User: The target is a Lactobacillus acyl carrier protein: MKDKLIEILKENLEIDDDTLRTINSKTILFGPLTETGFDSIDAMAYIAGLRREFNIPNDQNITLDNIISIEATTNWLKEKKYAI
The starting binder is a nanobody: QVQLVESGGGSVQAGGSLRLSCAASGRTFSIYAMAWFRQAPGKERENVAVIMWKSGKAYYAESVKGRFTISRDNAKNTVYLQMNSLKPEDTAVYYCAARVRYYDSSGNPRFEYYWGQGTQVTVSS

Backbone model:
Amino acid sequence: MKDKLIEILKENLEIDDDTLRTINSKTILFGPLTETGFDSIDAMAYIAGLRREFNIPNDQNITLDNIISIEATTNWLKEKKYAI
Amino acid sequence: QVQLVESGGGSVQAGGSLRLSCAASGRTFSIYAMAWFRQAPGKERENVAVIMWKSGKAYYAESVKGRFTISRDNAKNTVYLQMNSLKPEDTAVYYCAARVRYYDSSGNPRFEYYWGQGTQVTVSS
Repeated sequence: MKDKLIEILKENLEIDDDTLRTINSKTILFGPLTETGFDSIDAMAYIAGLRREFNIPNDQNITLDNIISIEATTNWLKEKKYAI
Repeated sequence: QVQLVESGGGSVQAGGSLRLSCAASGRTFSIYAMAWFRQAPGKERENVAVIMWKSGKAYYAESVKGRFTISRDNAKNTVYLQMNSLKPEDTAVYYCAARVRYYDSSGNPRFEYYWGQGTQVTVSS
């Protein structure tokens, strides 16, 4: 799961390799003072990548809290039955 | 260190189309993404569309998906917003934004926004 979510981040957010190396399962992905520096625009791109990869319908609401980290995203996908 | 000049705003009847342009100049090599935002009277500024600088991938607010298209002309450092099937609720001042990535003294990525002056879009019933 982690590798798949990392690939979604790479494809949609244009992360440089040095920043990518700092990301673990608990890293807070969005916020002005985080190690990534990502904000709501980046979250929009990440959500679009998630919808495509996991076939999440457009009417399924996805909040920042659902996707704030790789761990949170993984747990949410399993809870909603979009991933095993 | 990035200057943005918007054009293409105006008035149109519902169902009509407009194309906004935003020309970027200055330190454009640092641009991470270009975006369009809008602000209607009495409302907060909201993101409408974003295009990633390197990949060219585009992303949209749900309210405009299928109607608006953001695109980029790399040779001219210009982004466009093609707005189709316009509705009265699309009436707003539209702003072009450049999101620039830099690295702080600790090596962490940080972002800064540069804004255009805004261009009015008015959609009448």
Where do they meet?

Advisor: The nanobody covers an acidic surface, including target Glu14, Asp16, Glu35, Asp39 and Asp42, and a hydrophobic helical patch of target Ile41, Met44, Ala45 and Ala48. Numbering is sequential along each chain, without an antibody scheme. Every structure and effect on binding here is computed, not measured. Each round modifies the parent, the best design so far.

User: What does F111Y do to complex formation?

Advisor: It is predicted to leave it about the same, so the parent stays. In CDR3, Phe111 rests against target Gly37 and Phe38. Tyrosine keeps only Gly37, and neighbouring contacts with target Thr34 and Thr36 disappear, apparently at little cost.

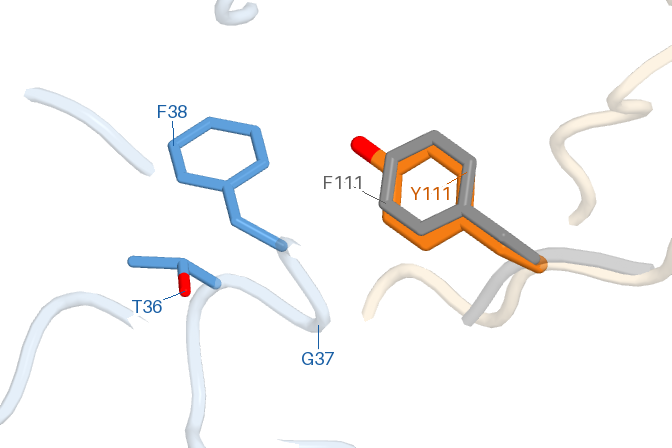
F111Y, with the old side chain gray, the new one orange, and target Thr36, Gly37 and Phe38 blue. These views use one predicted model apiece and draw its polar contacts as dashes; only those that persist from model to model count as bonds in the text.

User: Is binding enhanced by M52N?

Advisor: No, predicted binding is greatly diminished. Met52 in CDR2 lies against target Glu14, and the variant has no reliable placement. Shorter, polar asparagine may be unable to replace that packing.

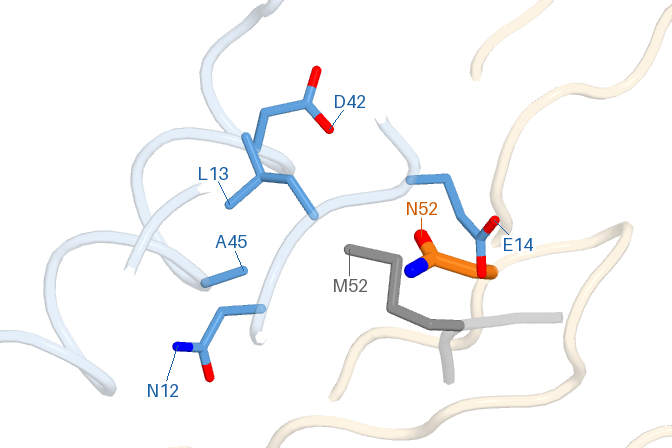
M52N beside target Leu13, Glu14 and Asp42.

User: Does A35S with Y59I hold the target more tightly?

Advisor: Seemingly not; its modelled grip loosens sharply. Ala35 in CDR1 only grazes target Ile41, while Tyr59 in CDR2 hydrogen-bonds to target Asn12 and packs against Asn12, Ala45 and Ala48. No dependable complex emerges, and this round cannot apportion blame.

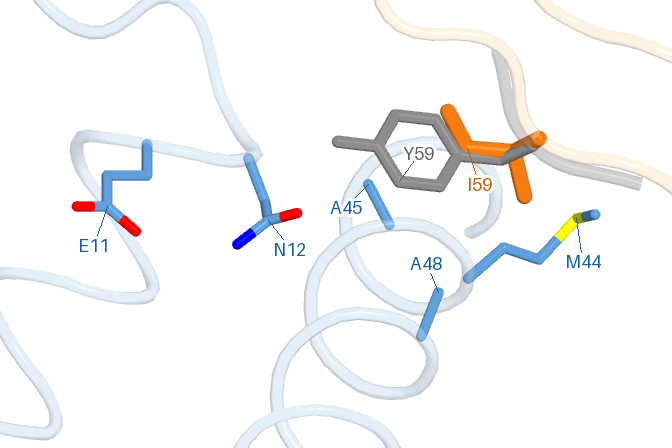
Y59I beside target Asn12, Ala45 and Ala48.

User: Would N108R make a stronger or weaker binder?

Advisor: Stronger, by prediction, and it becomes the parent. Asn108 in CDR3 hardly reaches target Glu35, whereas arginine packs against it. Its length and positive charge probably suit this acidic region.

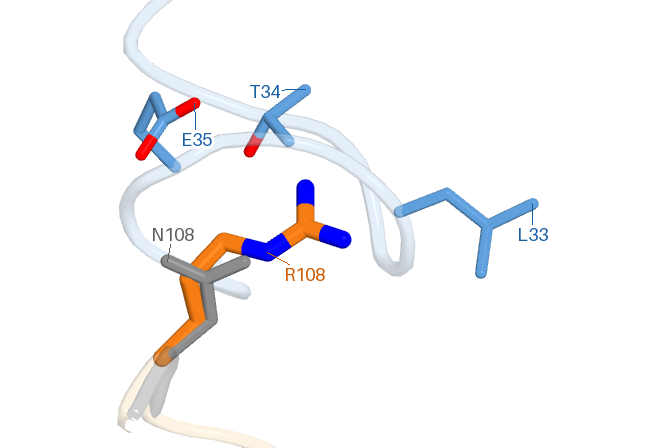
N108R beside target Leu33, Thr34 and Glu35.

User: How does Y103N affect complex formation?

Advisor: It is predicted to be disfavoured. Tyr103 in CDR3 leans on target Asp16 and hydrogen-bonds to it. Asparagine, presumably too short, makes no lasting contact, and binder Pro109 also loses target Thr19 and Thr36.

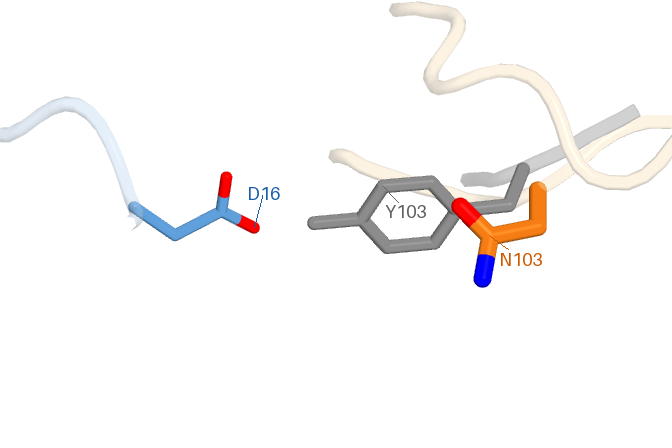
Y103N beside target Asp16.

User: Does Y59E enhance binding?

Advisor: No, computed binding falls steeply. The parent's Tyr59 bonds to target Asn12 and covers Met44, Ala45 and Ala48. Glutamate gives no trustworthy arrangement, plausibly because burying a charge on that nonpolar patch is costly.

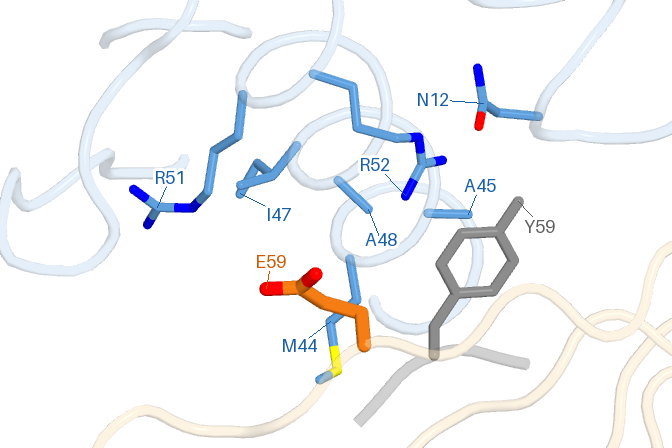
Y59E beside target Asn12, Met44 and Ala48.

User: Does Y59Q hold on more tightly?

Advisor: Seemingly not; its predicted grip is far looser. Neutral glutamine also leaves the placement uncertain, so charge alone seems not to explain the previous round. Both remove the ring covering the target helix.

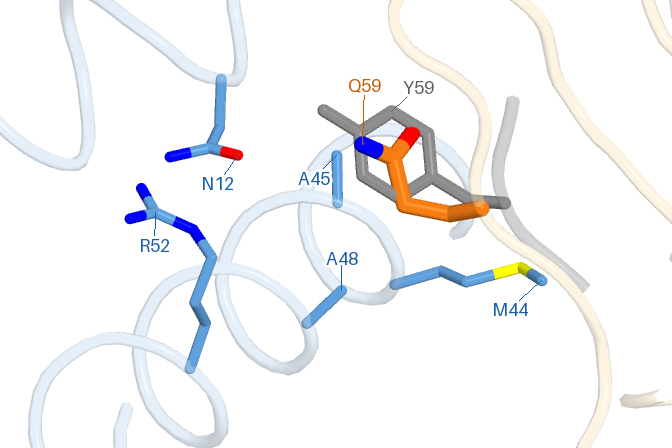
Y59Q beside target Asn12, Met44 and Ala45.

User: Would you call F111L stronger or weaker?

Advisor: Much weaker, as modelled. Phenylalanine's fit against target Gly37 and Phe38 gives way to an unresolved complex. Since tyrosine is tolerated, a flat aromatic ring may matter more than hydrophobicity alone.

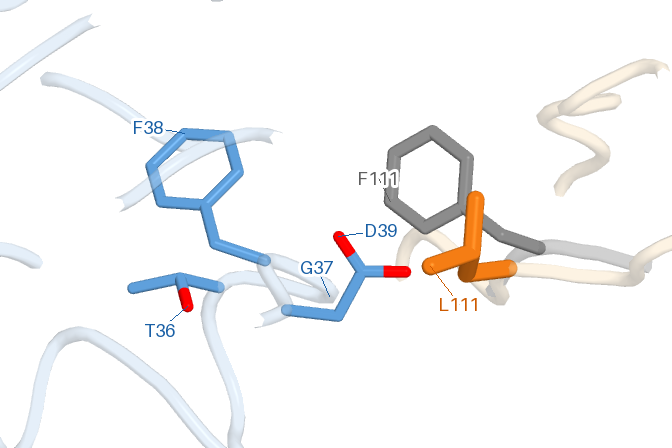
F111L beside target Gly37 and Phe38.

User: Predict the effect of Y59H on complex formation.

Advisor: It is predicted to be strongly disfavoured. Histidine keeps target Ala45 but loses Asn12, Met44 and Ala48. A smaller, more polar ring apparently cannot span the site.

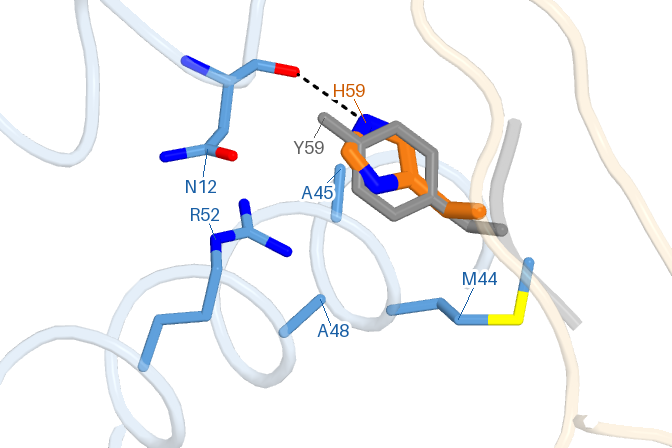
Y59H beside target Asn12, Ala45 and Ala48.

User: Is binding enhanced by P109V with R110K?

Advisor: No, it is predicted to diminish. In CDR3, Pro109 sits against target Thr19 and Thr36, while Arg110 touches target Leu33 and bonds to the Thr34 backbone. Valine merely brushes the surface and lysine has no stable partner. New packing by binder Asn47 and Arg99 seems not to compensate, and either substitution could be responsible.

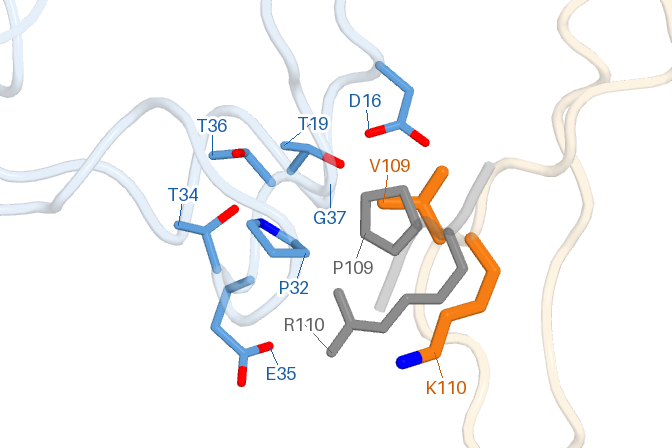
P109V and R110K beside target Thr19, Thr34 and Thr36.

User: Does F111Y with Y113D tighten the hold?

Advisor: Seemingly not; the computed hold is far looser, with no clear binding geometry. Tyr113 in CDR3 bonds to target Asp39 and packs against it and Ile41. Aspartate could repel Asp39, and F111Y alone is neutral in the starting design, so Y113D is the likelier cause.

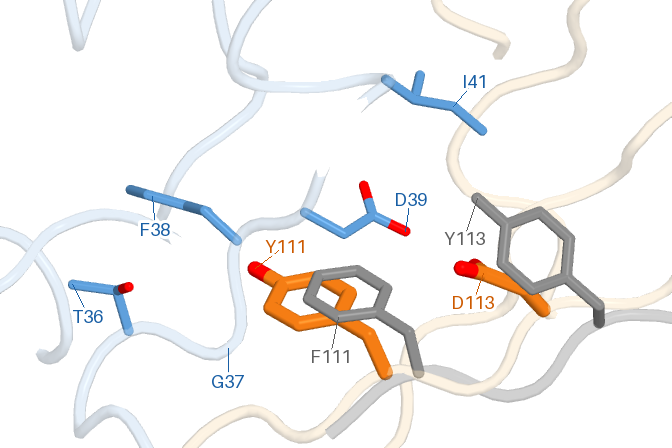
F111Y and Y113D beside target Gly37, Asp39 and Ile41.

User: Would P109H be stronger or weaker?

Advisor: Far weaker, by prediction. Histidine keeps proline's packing against target Thr19 and adds hydrogen bonds to Thr19 and the Thr36 backbone. Elsewhere, contacts with target Leu13 appear, while some Glu14 packing and the Thr34 bond vanish. These mixed changes do not explain so large a drop.

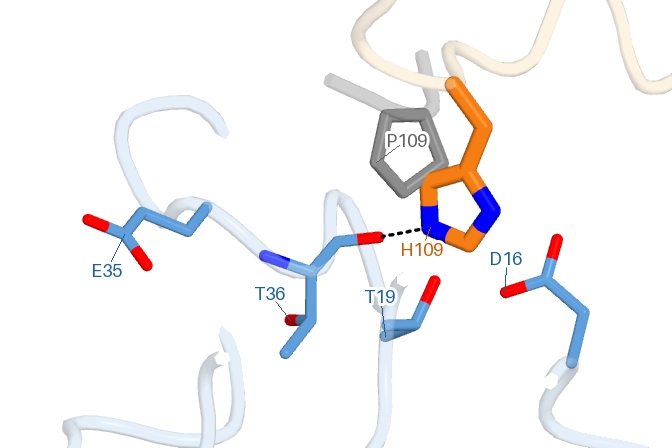
P109H beside target Thr19 and Thr36.

User: What does R108E do to complex formation?

Advisor: It is predicted to be heavily disfavoured. Arg108 lies against target Glu35, and reversing its charge leaves no convincing complex. Repulsion is a reasonable inference, consistent with the gain from N108R.

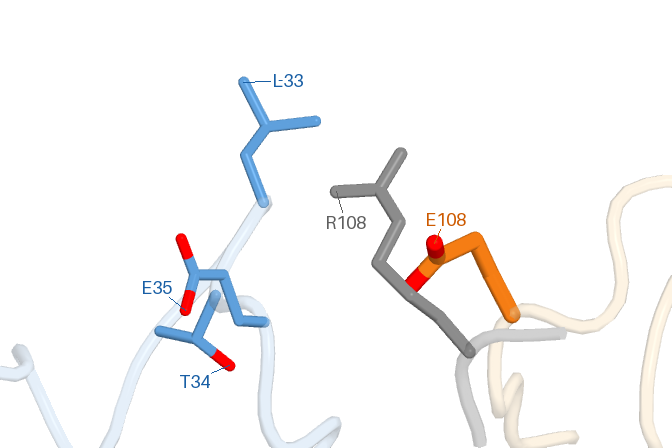
R108E beside target Thr34 and Glu35.

User: Do M52R and F111Y together enhance binding?

Advisor: No, expected binding is greatly diminished. The parent's residues meet target Glu14 and Gly37–Phe38 respectively, but the variant cannot be placed reliably. Given the first round, suspicion falls on M52R: arginine may fit poorly here despite the nearby acids.

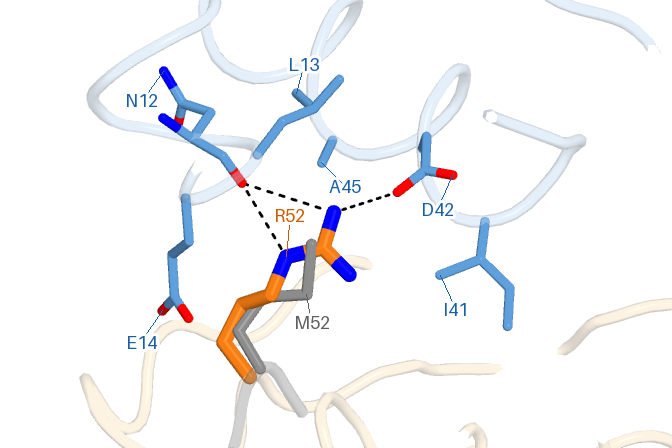
M52R beside target Leu13, Glu14 and Asp42.

User: Does R99K hold the target more tightly?

Advisor: Seemingly yes, by prediction, and it joins N108R in the parent. At this CDR3 position, lysine keeps arginine's salt bridges to target Asp39 and Asp42, loses the Gly37 backbone bond and gains packing against Ile41. Binder Tyr59 and Arg110 gain bonds to the backbones of target Asn12 and Pro32. The slimmer cation may let the interface settle better.

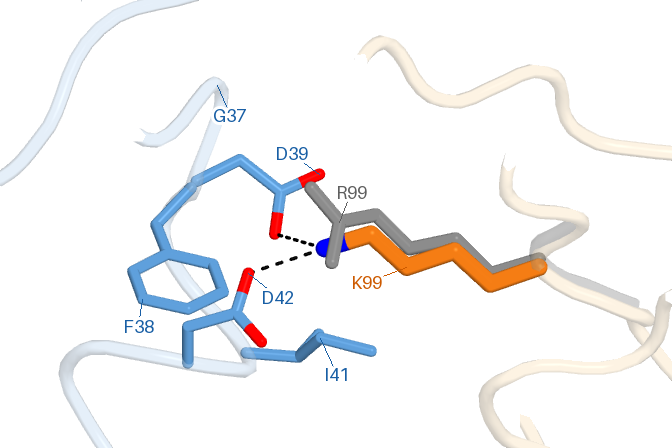
R99K beside target Asp39, Ile41 and Asp42.

User: Would Y59K give a stronger or weaker binder?

Advisor: Much weaker, as computed. Tyrosine's bonds to target Asn12 and its helix packing give way to an uncertain placement. Positive charge seems no more welcome here than negative.

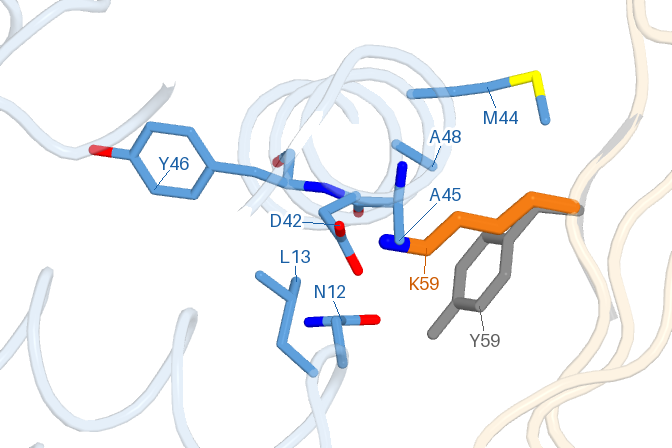
Y59K, laid onto the parent's pose, beside target Asn12, Met44 and Ala45.

User: How does Y59N affect complex formation?

Advisor: It is predicted to be disfavoured. Asparagine retains target Met44 and Ala45 but loses Asn12 and Ala48, and binder Lys57 now sits near the like-charged target Arg52. The contacts leave unclear why this costs less than the earlier replacements.

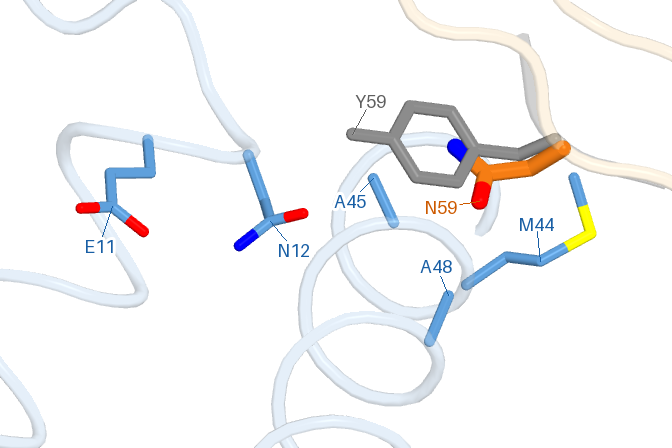
Y59N beside target Asn12, Met44 and Ala45.

User: Is binding enhanced by P109T with F111Y?

Advisor: Yes, predicted binding is enhanced, and both enter the parent. Thr109 trades proline's packing against target Thr19 and Thr36 for hydrogen bonds to Asp16 and Asp18. Unlike proline, threonine has a hydroxyl and a backbone NH to donate, which probably suits these acids. Tyr111 keeps target Gly37 but not Phe38, and binder Lys99 gains a Gly37 backbone bond. Threonine is never tried alone, so the credit belongs to the pair.

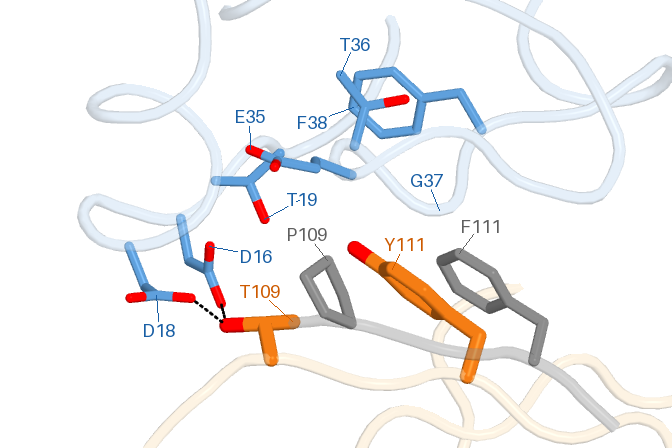
P109T and F111Y beside target Asp16, Asp18 and Gly37.

User: Does Y59E tighten this parent's grip?

Advisor: Seemingly not; the modelled grip again loosens drastically. Tyr59 still links target Asn12 to the hydrophobic patch, and glutamate yields no credible complex. The changes in CDR3 apparently cannot make up for losing it.

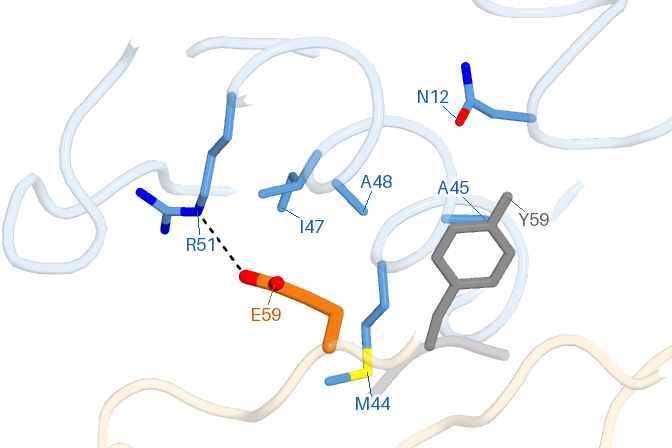
Y59E beside target Asn12, Met44, Ala45 and Ala48.

User: Which design is best overall?

Advisor: The one carrying R99K, N108R, P109T and F111Y, which has a confidently modelled interface and is predicted to bind far better than the start: QVQLVESGGGSVQAGGSLRLSCAASGRTFSIYAMAWFRQAPGKERENVAVIMWKSGKAYYAESVKGRFTISRDNAKNTVYLQMNSLKPEDTAVYYCAAKVRYYDSSGRTRYEYYWGQGTQVTVSS

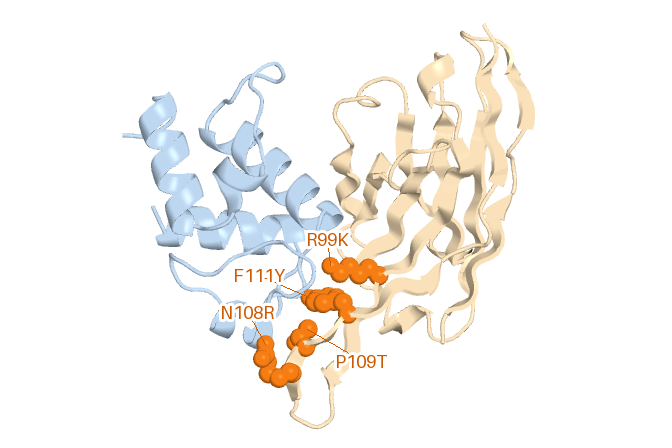
The final complex, with the target pale blue, the binder pale orange and the changed side chains as orange spheres.

User: What does this target want from a binder?

Advisor: The predictions favour well-placed cations and hydrogen-bond donors facing its acids. Binder Lys99 pairs with target Asp39 and Asp42, and binder Arg108 ends up salt-bridged to target Asp18. Binder Tyr103 and Thr109, the latter introduced alongside Tyr111, bond to target Asp16.

They also favour keeping the binder's larger packing residues. Tyr59 outperforms every replacement tried, probably because it both covers the hydrophobic helix and reaches target Asn12. Methionine appears to suit position 52, an aromatic ring 111 and, less certainly, tyrosine 113.

They argue against acids at binder positions 59, 108 and probably 113, asparagine at 52 or 103, histidine at 109 and leucine at 111. Even on this acidic target, positive charge is disfavoured at 59 and probably 52, where packing seems to matter more.